# A nanobody against a Clostridium phage head-tail adaptor

A glutamate projects from a helix of the bacteriophage head-tail adaptor from Clostridium, offering its carboxylate to the backbone of a nanobody loop. Beside it lie a phenylalanine and a strand surface that mixes hydrophobic and charged side chains.

Target sequence: MDLNTRIDFIIEKNITDEDGFDISTKEVVYSCWANRKVLSASKEFLSSGTDNYKEVVSFGVRYCPFTSELDSLSYKIKHKGKTYNIIQVDDTSKDFIYFKGENVNGQ

Starting nanobody (VHH): QVQLVESGGGLVRPGGSLRLSCAASGSSLRFDIMGWYRQAPGKQRELVARILYGGAAFYADSVKGRFTISRDNAKNAVYLQMNSLKPEDTAVYYCNAISVRGTSRDYWGQGTQVTVSS

Structure prediction before any mutation:
């Protein structure tokens, strides 16, 4: 398996700005080499007349103490400006962990 | 209310060692991510080291091999053993803790001064 692209594991956290408003910010927790494989990409037409794009990607990374501690509850994956929600973690291999990520509308 | 209190800073000669400690008070929260940042005068705050709940650790390149982060989950405490200190390590060191359960929120300590000077 070729680990030929960089990904970031991020958290989204709330901070309070100077005016007392809560704002969301993203922080990189860990970065590593990954294998990226698109599992599906689809376009949906919403009843509101807008389009919705979903992309599901498998990110395979080396098993290590750090990657073995990452879960889907509050971590997301960022790759080339896109943010993926982790919807499945497959840690059954001793060599690699696979994160299934979902991105909506290229965000 | 959560408070993080750093200790262990001080003045030390080049090549010396210090151990920083940070403990959380006023909360039974689980801190999934704990770490140390530093800020030298006129520079941006930078990550020094980070440790996950299970003990997996990350280090800035500038401190690898010299600094060791550890944590005591029962005490909600995080530690930074700093060996082979250099003048460029001079900074205010800040403890940071992040709970990722529910709405993610981070907490910061007030900072402790570390000065490495001959």
């Amino acid at each position: 398996m070729d680990l030929n692209t960089r990904i970031d594991f991020i958290i989204e956290k709330n901070i309070t700005d100077e005016d007392g408003f809560d704002i969301s910010t993203k922080e990189v927790v860990y970065s590593c080499w990954a294998n990226r494989k698109v599992l599906s990409a689809s376009k949906e037409f919403l009843s509101s007349g807008t389009d919705n794009y979903k992309e599901v990607v498998s990110f395979g990374v080396r098993y290590c103490p750090f990657t073995s501690e990452l879960d889907s509850l509050s971590y997301k994956i960022k790759h080339k400006g896109k943010t993926y929600n982790i919807i499945q973690v497959d840690d059954t291999s001793k060599d690699f962990i696979y994160f299934k990520g979902e991105n909506v509308n290229g965000q | 209310q959560v408070q993080l209190v750093e200790s262990g800073g001080g003045l030390v000669r080049p090549g010396g060692s210090l151990r920083l400690s940070c403990a959380a008070s006023g909360s039974s929260l689980r801190f999934d991510i704990m770490g140390w940042y530093r800020q030298a005068p006129g520079k941006q705050r930078e990550l020094v080291a980070r440790i996950l709940y299970g003990g997996a650790a990350f280090y800035a390149d500038s401190v690898k091999g010299r600094f060791t982060i550890s944590r005591d989950n029962a005490k909600n405490a995080v530690y930074l053993q700093m060996n082979s200190l250099k003048p460029e390590d001079t900074a205010v060191y800040y403890c940071n803790a992040i709970s990722v359960r529910g709405t993610s929120r981070d907490y910061w300590g007030q900072g402790t001064q570390v000065t490495v000077s001959s």

All structures and outcomes here are a model's predictions, plausible but untested by experiment. Numbering runs sequentially along each chain and follows no antibody scheme.

That glutamate is the target's Glu69, and it accepts backbone hydrogen bonds from the binder's Gly54, Gly55 and Ala56 in CDR2. The binder's Leu52 rests against target Phe66 and Glu69, while its Ile33, Ile98 and Val100 gather around target Ile11. Salt bridges join binder Arg50 to target Glu27, and binder Asp106 to target Lys13.

Each variant is made from the current lead, the best design so far, and compared with it.

## A56V

What happens when the binder's Ala56, in CDR2, becomes valine? The change is predicted to impair binding. Alanine sits against target Pro65, Phe66 and Glu69, whereas the valine variant cannot be placed reliably. A side chain that branches so near the backbone may crowd this turn or strain its shape. The starting design remains the current lead.

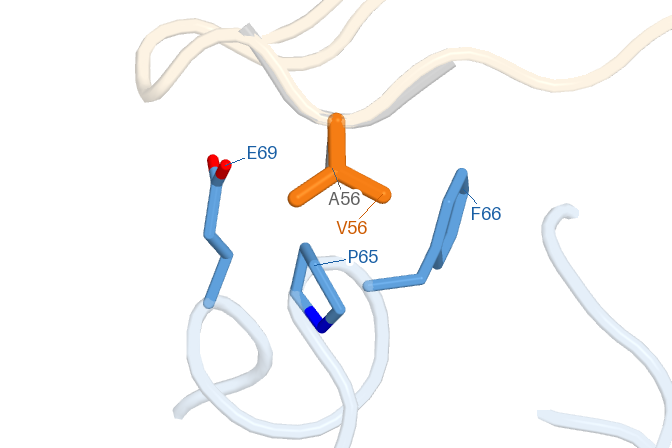
A56V laid onto the earlier pose near target Pro65, Phe66 and Glu69, with the old side chain in gray, the new one in orange and target residues in blue. Throughout, dashed lines are the polar contacts of just the one model drawn; only those that persist from model to model count as bonds in the text.

## F58I

How does isoleucine compare with phenylalanine at position 58 of CDR2? Predicted affinity rises. The phenylalanine only grazes target Phe66, but isoleucine nestles against both Phe66 and Tyr30. Binder Arg50 also gains a hydrogen bond to the backbone of target Val29. The compact side chain probably fits these aromatic neighbours better than another ring does. F58I joins the current lead.

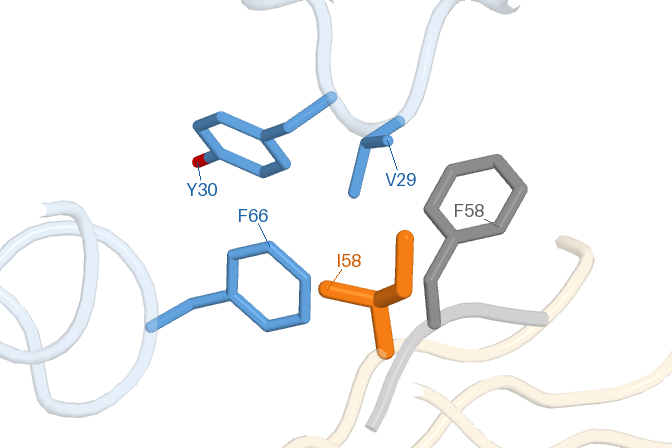
F58I with target Val29, Tyr30 and Phe66.

## R50I

Can isoleucine stand in for Arg50 in CDR2? The calculation strongly disfavors it, and the arginine stays. Arg50 pairs with target Glu27, hydrogen-bonds to the backbone of Val28 and Val29, and lies against Val29. Isoleucine offers neither charge nor side-chain donors, which likely explains why the variant finds no dependable position on the target.

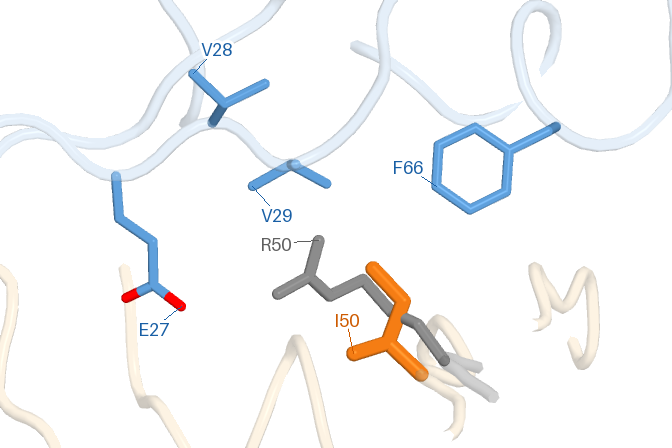
R50I with target Glu27, Val28, Val29 and Phe66.

## R50Y

And tyrosine at the same position? The modelled interaction gets weaker, so the change is dropped. Tyr50 makes no lasting contact with the target. A neutral ring with one hydroxyl seems a poor substitute for a guanidinium group that can engage Glu27 and the strand backbone at once.

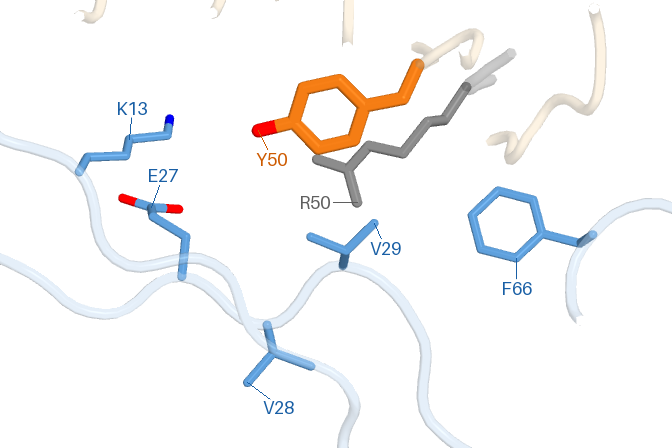
R50Y with target Lys13, Glu27, Val28, Val29 and Phe66.

## I98Y and D106S

What if Ile98 becomes tyrosine and Asp106 becomes serine, both in CDR3? Predicted affinity falls sharply, and neither is kept. Ile98 had covered target Ile11 and Asp106 had paired with target Lys13, but now the binding mode is uncertain. Added bulk, lost charge or both could be responsible.

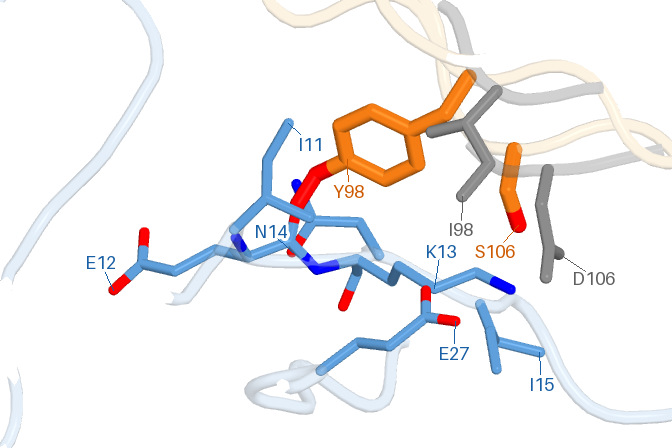
I98Y and D106S with target Ile11, Lys13, Asn14 and Glu27.

## I33L and I58F

Suppose Ile33 in CDR1 becomes leucine while position 58 returns to phenylalanine: what follows? The pair is predicted to be very harmful and is set aside. Ile33 had contacted target Ile11 and Val29, and Ile58 target Tyr30 and Phe66. With both replaced, no convincing complex emerges. The reversal undoes an earlier gain, and leucine's different branching may add to the loss, though it is not tested alone.

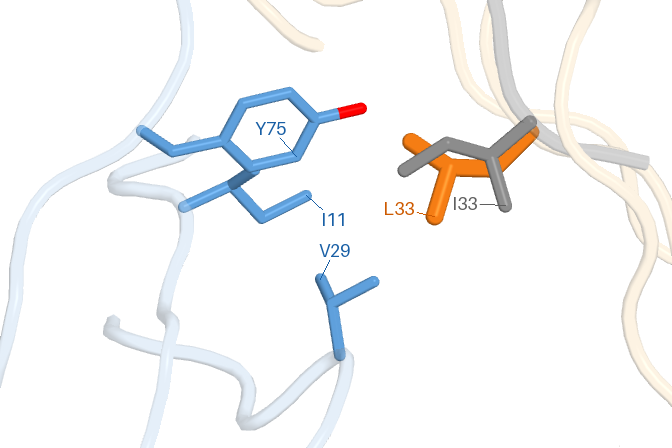
I33L with target Ile11, Val29 and Tyr75.

## D106L

How does leucine fare in place of the binder's Asp106? It is predicted to impair binding severely, leaving the current lead as it is. The aspartate lies near target Glu27, a like charge, so removing it might seem attractive. Yet it also forms the salt bridge to Lys13, and with leucine the model cannot settle on an arrangement. The attraction apparently outweighs the repulsion.

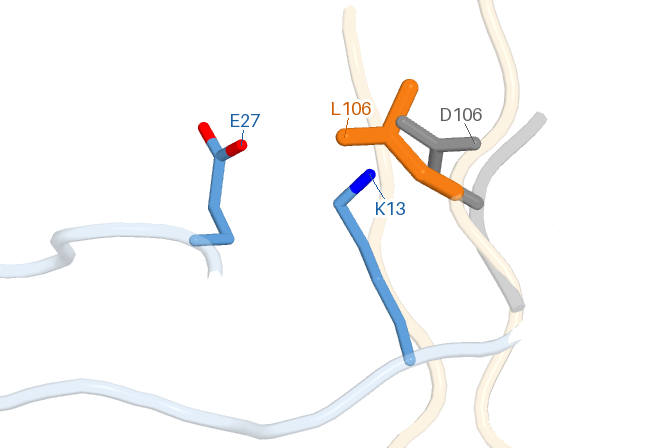
D106L with target Lys13 and Glu27.

## R50G and A56P

What comes of glycine at 50 together with proline at 56 in CDR2? The modelled interaction gets much weaker, and both are discarded. The nanobody's placement becomes unreliable. Glycine removes the side chain that held target Glu27, Val28 and Val29, and proline lacks the backbone NH that could donate to Glu69. Either might account for the result.

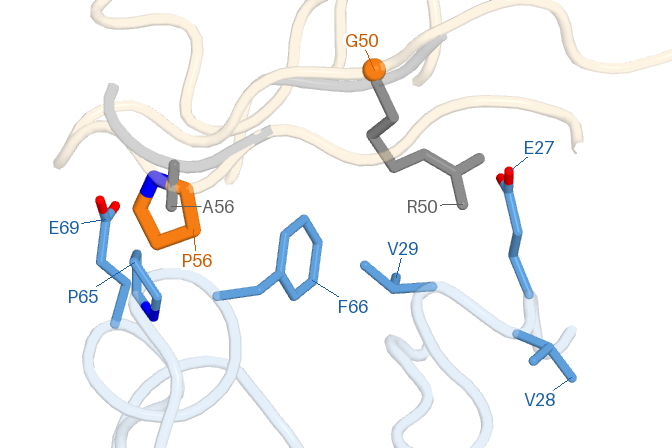
R50G and A56P laid onto the earlier pose near target Glu27, Val28, Val29, Pro65, Phe66 and Glu69.

## D106S

What does serine at 106 do by itself? It is strongly disfavored by the calculation, so aspartate stays. Serine is small and polar but cannot form a salt bridge with target Lys13, and again no clear binding mode appears. This change alone is enough to explain the earlier result with I98Y, leaving the effect of that tyrosine unknown.

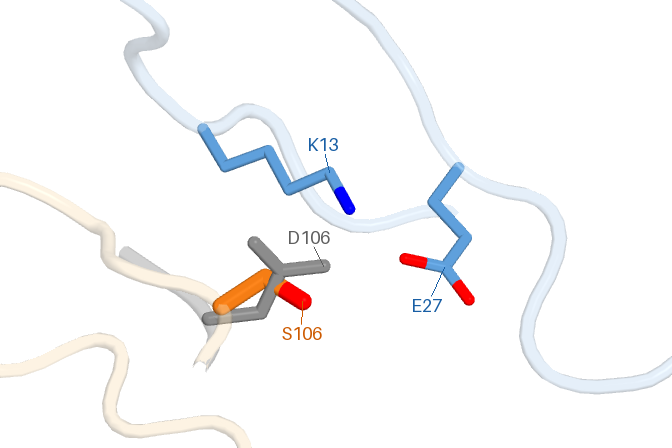
D106S laid onto the earlier pose near target Lys13 and Glu27.

## G54K and S104Q

How does the design respond to lysine for Gly54 in CDR2 and glutamine for Ser104 in CDR3? Predicted affinity rises substantially, and both enter the current lead.

Lys54 keeps the backbone hydrogen bond to target Glu69 and also leans against that residue, where a positive charge should be welcome. Gln104 keeps the backbone pairing with target Asn14 but gives up serine's contact with Lys13. Elsewhere, binder Tyr53 adds a backbone hydrogen bond to Glu69, and binder Arg101 gains a salt bridge to target Asp71 and a contact with Leu73. The framework's Tyr37 loses its hydrogen bond to target Glu27. Both loops seem to seat better, but the credit cannot be divided between the changes.

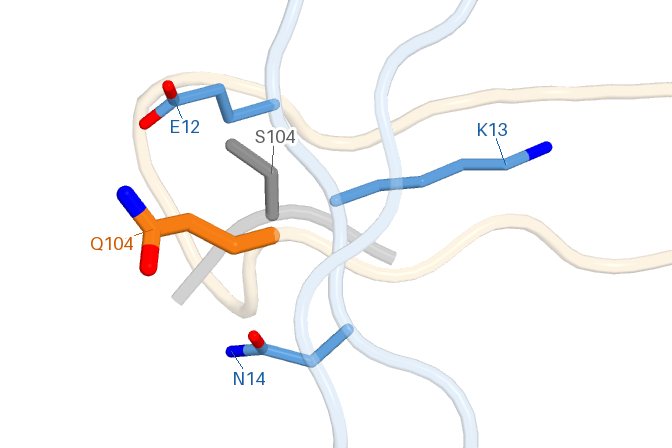
S104Q with target Glu12, Lys13 and Asn14.

## R101I and R105T

What if two CDR3 arginines, Arg101 and Arg105, become isoleucine and threonine? The calculation heavily disfavors the pair, and both arginines are retained. Arg101 had reached target Asp71, Leu73 and Ser74. Arg105 had lain against target Asn14, hydrogen-bonded to Thr16 and paired with Asp22. Neither replacement holds a consistent contact, probably because short, neutral side chains cannot engage these aspartates.

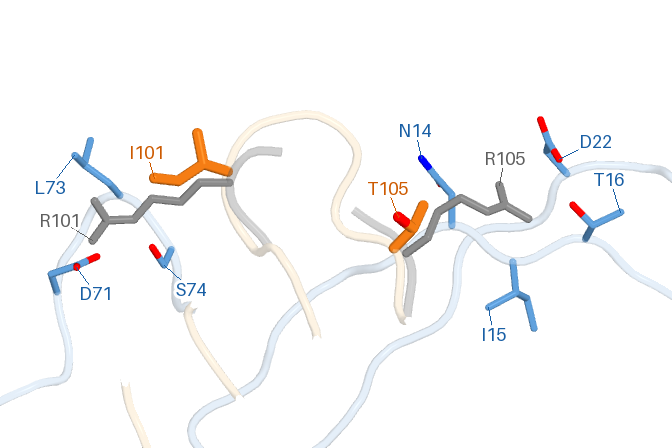
R101I and R105T with target Asn14, Thr16, Asp22, Asp71, Leu73 and Ser74.

## G55K and A57L

How do lysine at 55 and leucine at 57 work together in CDR2? Predicted affinity drops steeply, so neither is adopted. Lys55 preserves glycine's backbone hydrogen bond to target Glu69, and Leu57, like the alanine before it, only brushes Phe66. These nearly unchanged contacts do not explain the loss.

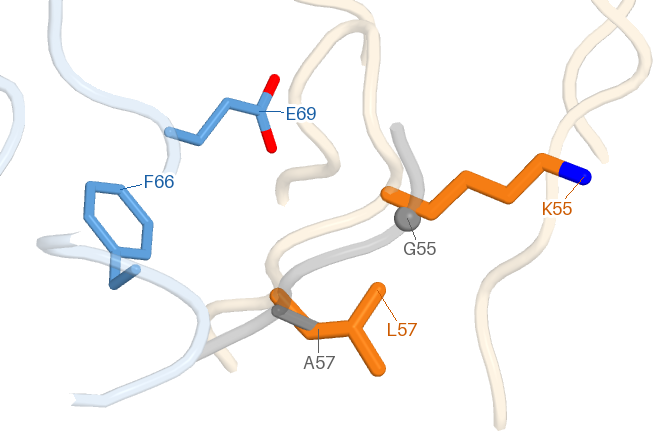
G55K and A57L with target Phe66 and Glu69.

## A56H and R101Y

What about histidine at 56 in CDR2 with tyrosine at 101 in CDR3? This combination is predicted to be very harmful and goes no further. His56 still meets target Pro65, Phe66 and Glu69 and hydrogen-bonds to the glutamate, and binder Tyr37 regains its bond to Glu27. Tyr101, however, merely skims target Ser74, with the Asp71 salt bridge and Leu73 contact gone. That loss is a plausible cause, although histidine may contribute.

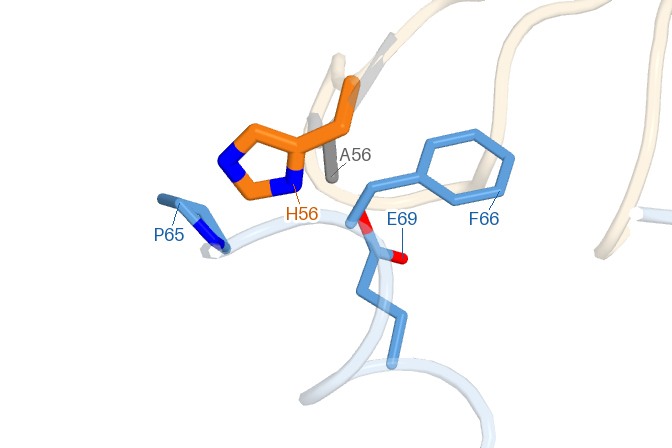
A56H with target Pro65, Phe66 and Glu69.

## G55R

What does arginine do in place of the binder's Gly55? It is predicted to be harmless but no real help, so the current lead keeps glycine. The backbone hydrogen bond to target Glu69 persists and binder Tyr37 again reaches Glu27, while the new side chain adds no contact. Since a long cation is tolerated here, suspicion in the G55K and A57L pair shifts toward the leucine, without proof.

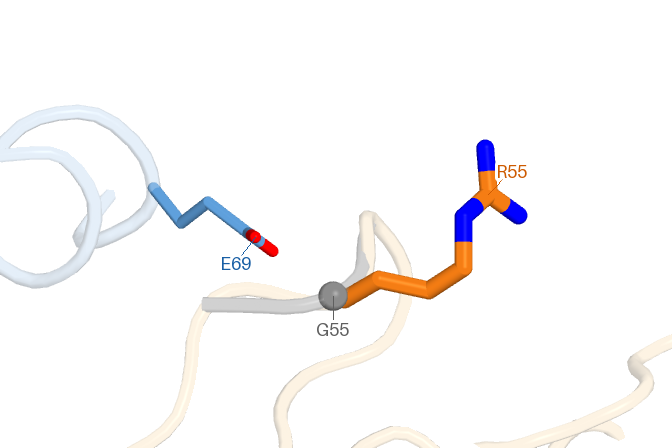
G55R with target Glu69.

## G55L and A57I

And if positions 55 and 57 take leucine and isoleucine? The modelled interaction gets far weaker, and the pair is left behind. Leu55 loses the backbone hydrogen bond and hardly reaches target Glu69, while Ile57 stays at the fringe of Phe66. Binder Ala56 loses its close fit against Glu69 and Arg101 its salt bridge to Asp71, although Tyr37 recovers its bond to Glu27. The added bulk may shift the turn, but neither change is isolated.

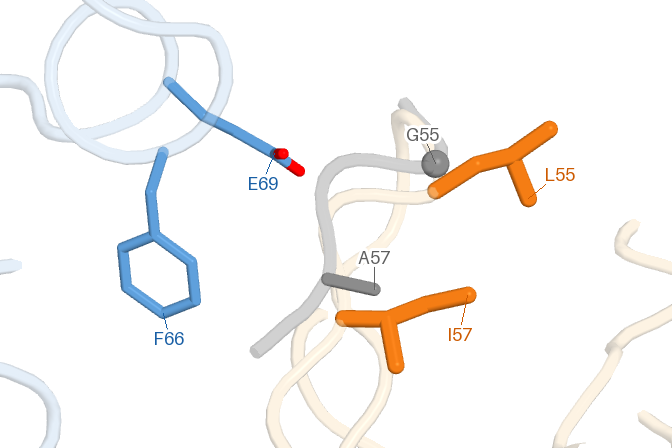
G55L and A57I with target Phe66 and Glu69.

## D106H

Can histidine take over from the binder's Asp106? Predicted affinity falls a long way, and aspartate is kept. Histidine offers target Lys13 no negative charge, and the variant's placement is doubtful. Leucine, serine and histidine differ widely yet give the same result, which points to the carboxylate as the feature that matters.

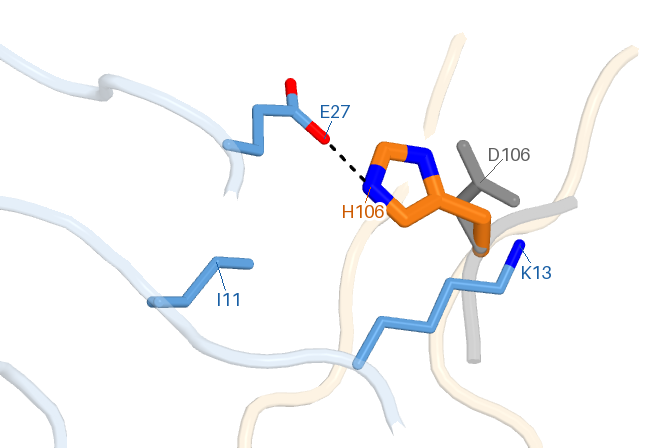
D106H with target Ile11, Lys13 and Glu27.

## Q104H

What does histidine do at position 104 of CDR3? Predicted affinity is essentially unchanged, and glutamine remains. Both residues make the same backbone-to-backbone hydrogen bond with target Asn14. An interaction carried by the main chain plausibly leaves some freedom in the side chain.

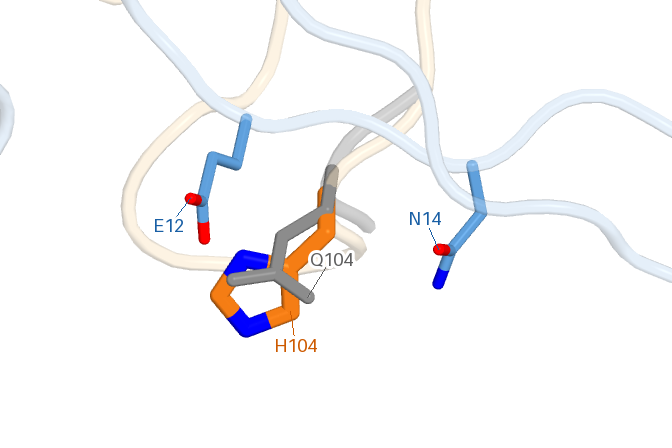
Q104H with target Glu12 and Asn14.

## A56I

How is isoleucine received in place of the binder's Ala56? It is predicted to impair binding greatly, so it is not carried forward. Alanine's fit against target Pro65, Phe66 and Glu69 gives way to a complex the model cannot define. Like valine, isoleucine branches at its first side-chain carbon, which this turn seems to accommodate poorly.

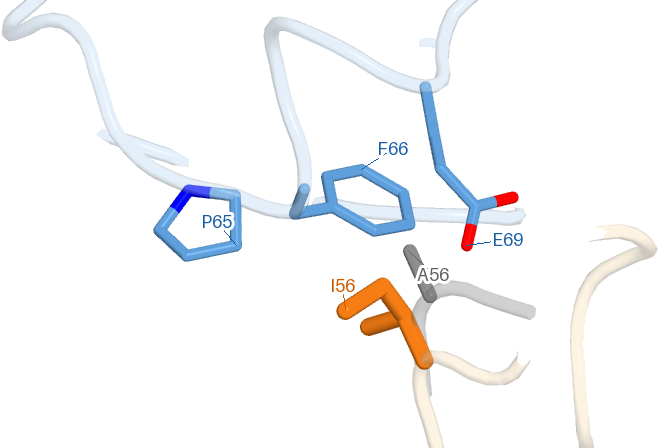
A56I with target Pro65, Phe66 and Glu69.

## A56G

What happens if position 56 becomes glycine? The change is predicted to improve binding, and it joins the current lead. Gly56 gives up alanine's close contacts with target Pro65, Phe66 and Glu69 but keeps the backbone hydrogen bond to the glutamate. Binder Arg50 now also rests against Phe66. Removing the methyl may relax the turn or let the surfaces approach more closely.

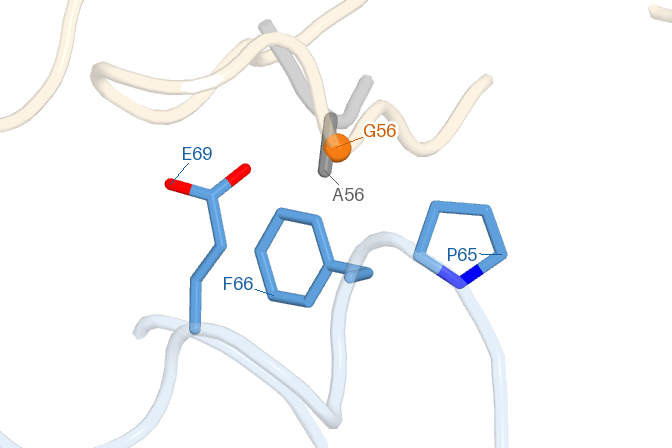
A56G with target Pro65, Phe66 and Glu69.

## The resulting design

The best design overall carries G54K, A56G, F58I and S104Q. The calculation favors it by a wide margin over the start and models its interface with confidence.

Final sequence: QVQLVESGGGLVRPGGSLRLSCAASGSSLRFDIMGWYRQAPGKQRELVARILYKGGAIYADSVKGRFTISRDNAKNAVYLQMNSLKPEDTAVYYCNAISVRGTQRDYWGQGTQVTVSS

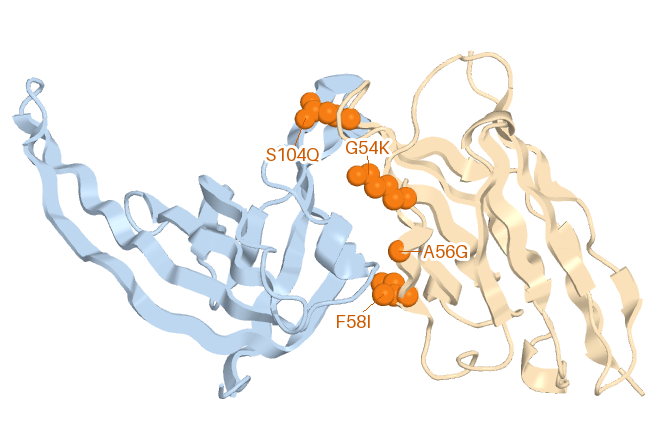
The whole final complex, with the target in pale blue, the binder in pale orange and the side chains that differ from the start as orange spheres.

## What does this target want from a binder?

Around target Glu69, the predictions favor a turn that presents the backbone of binder residues 53 to 56, with glycine at 56. Lysine at 54 is favored in combination with glutamine at 104. Positions 55 and 104 allow some latitude, accepting arginine and histidine respectively.

The predictions also favor matched charges: binder Arg50 for target Glu27 and the adjoining backbone, and binder Asp106 for target Lys13. Arg101 and Arg105 appear to serve target Asp71 and Asp22, though they are replaced only in paired changes.

Aliphatic side chains supply the main hydrophobic contacts. Isoleucine is favored over phenylalanine at binder position 58, against target Tyr30 and Phe66. Leu52 also meets Phe66, while Ile33, Ile98 and Val100 surround target Ile11.

The calculation disfavors removing the charge at 50 or 106 and placing valine or isoleucine at 56. Bulk at 57 also calls for caution, although it appears only alongside changes at 55.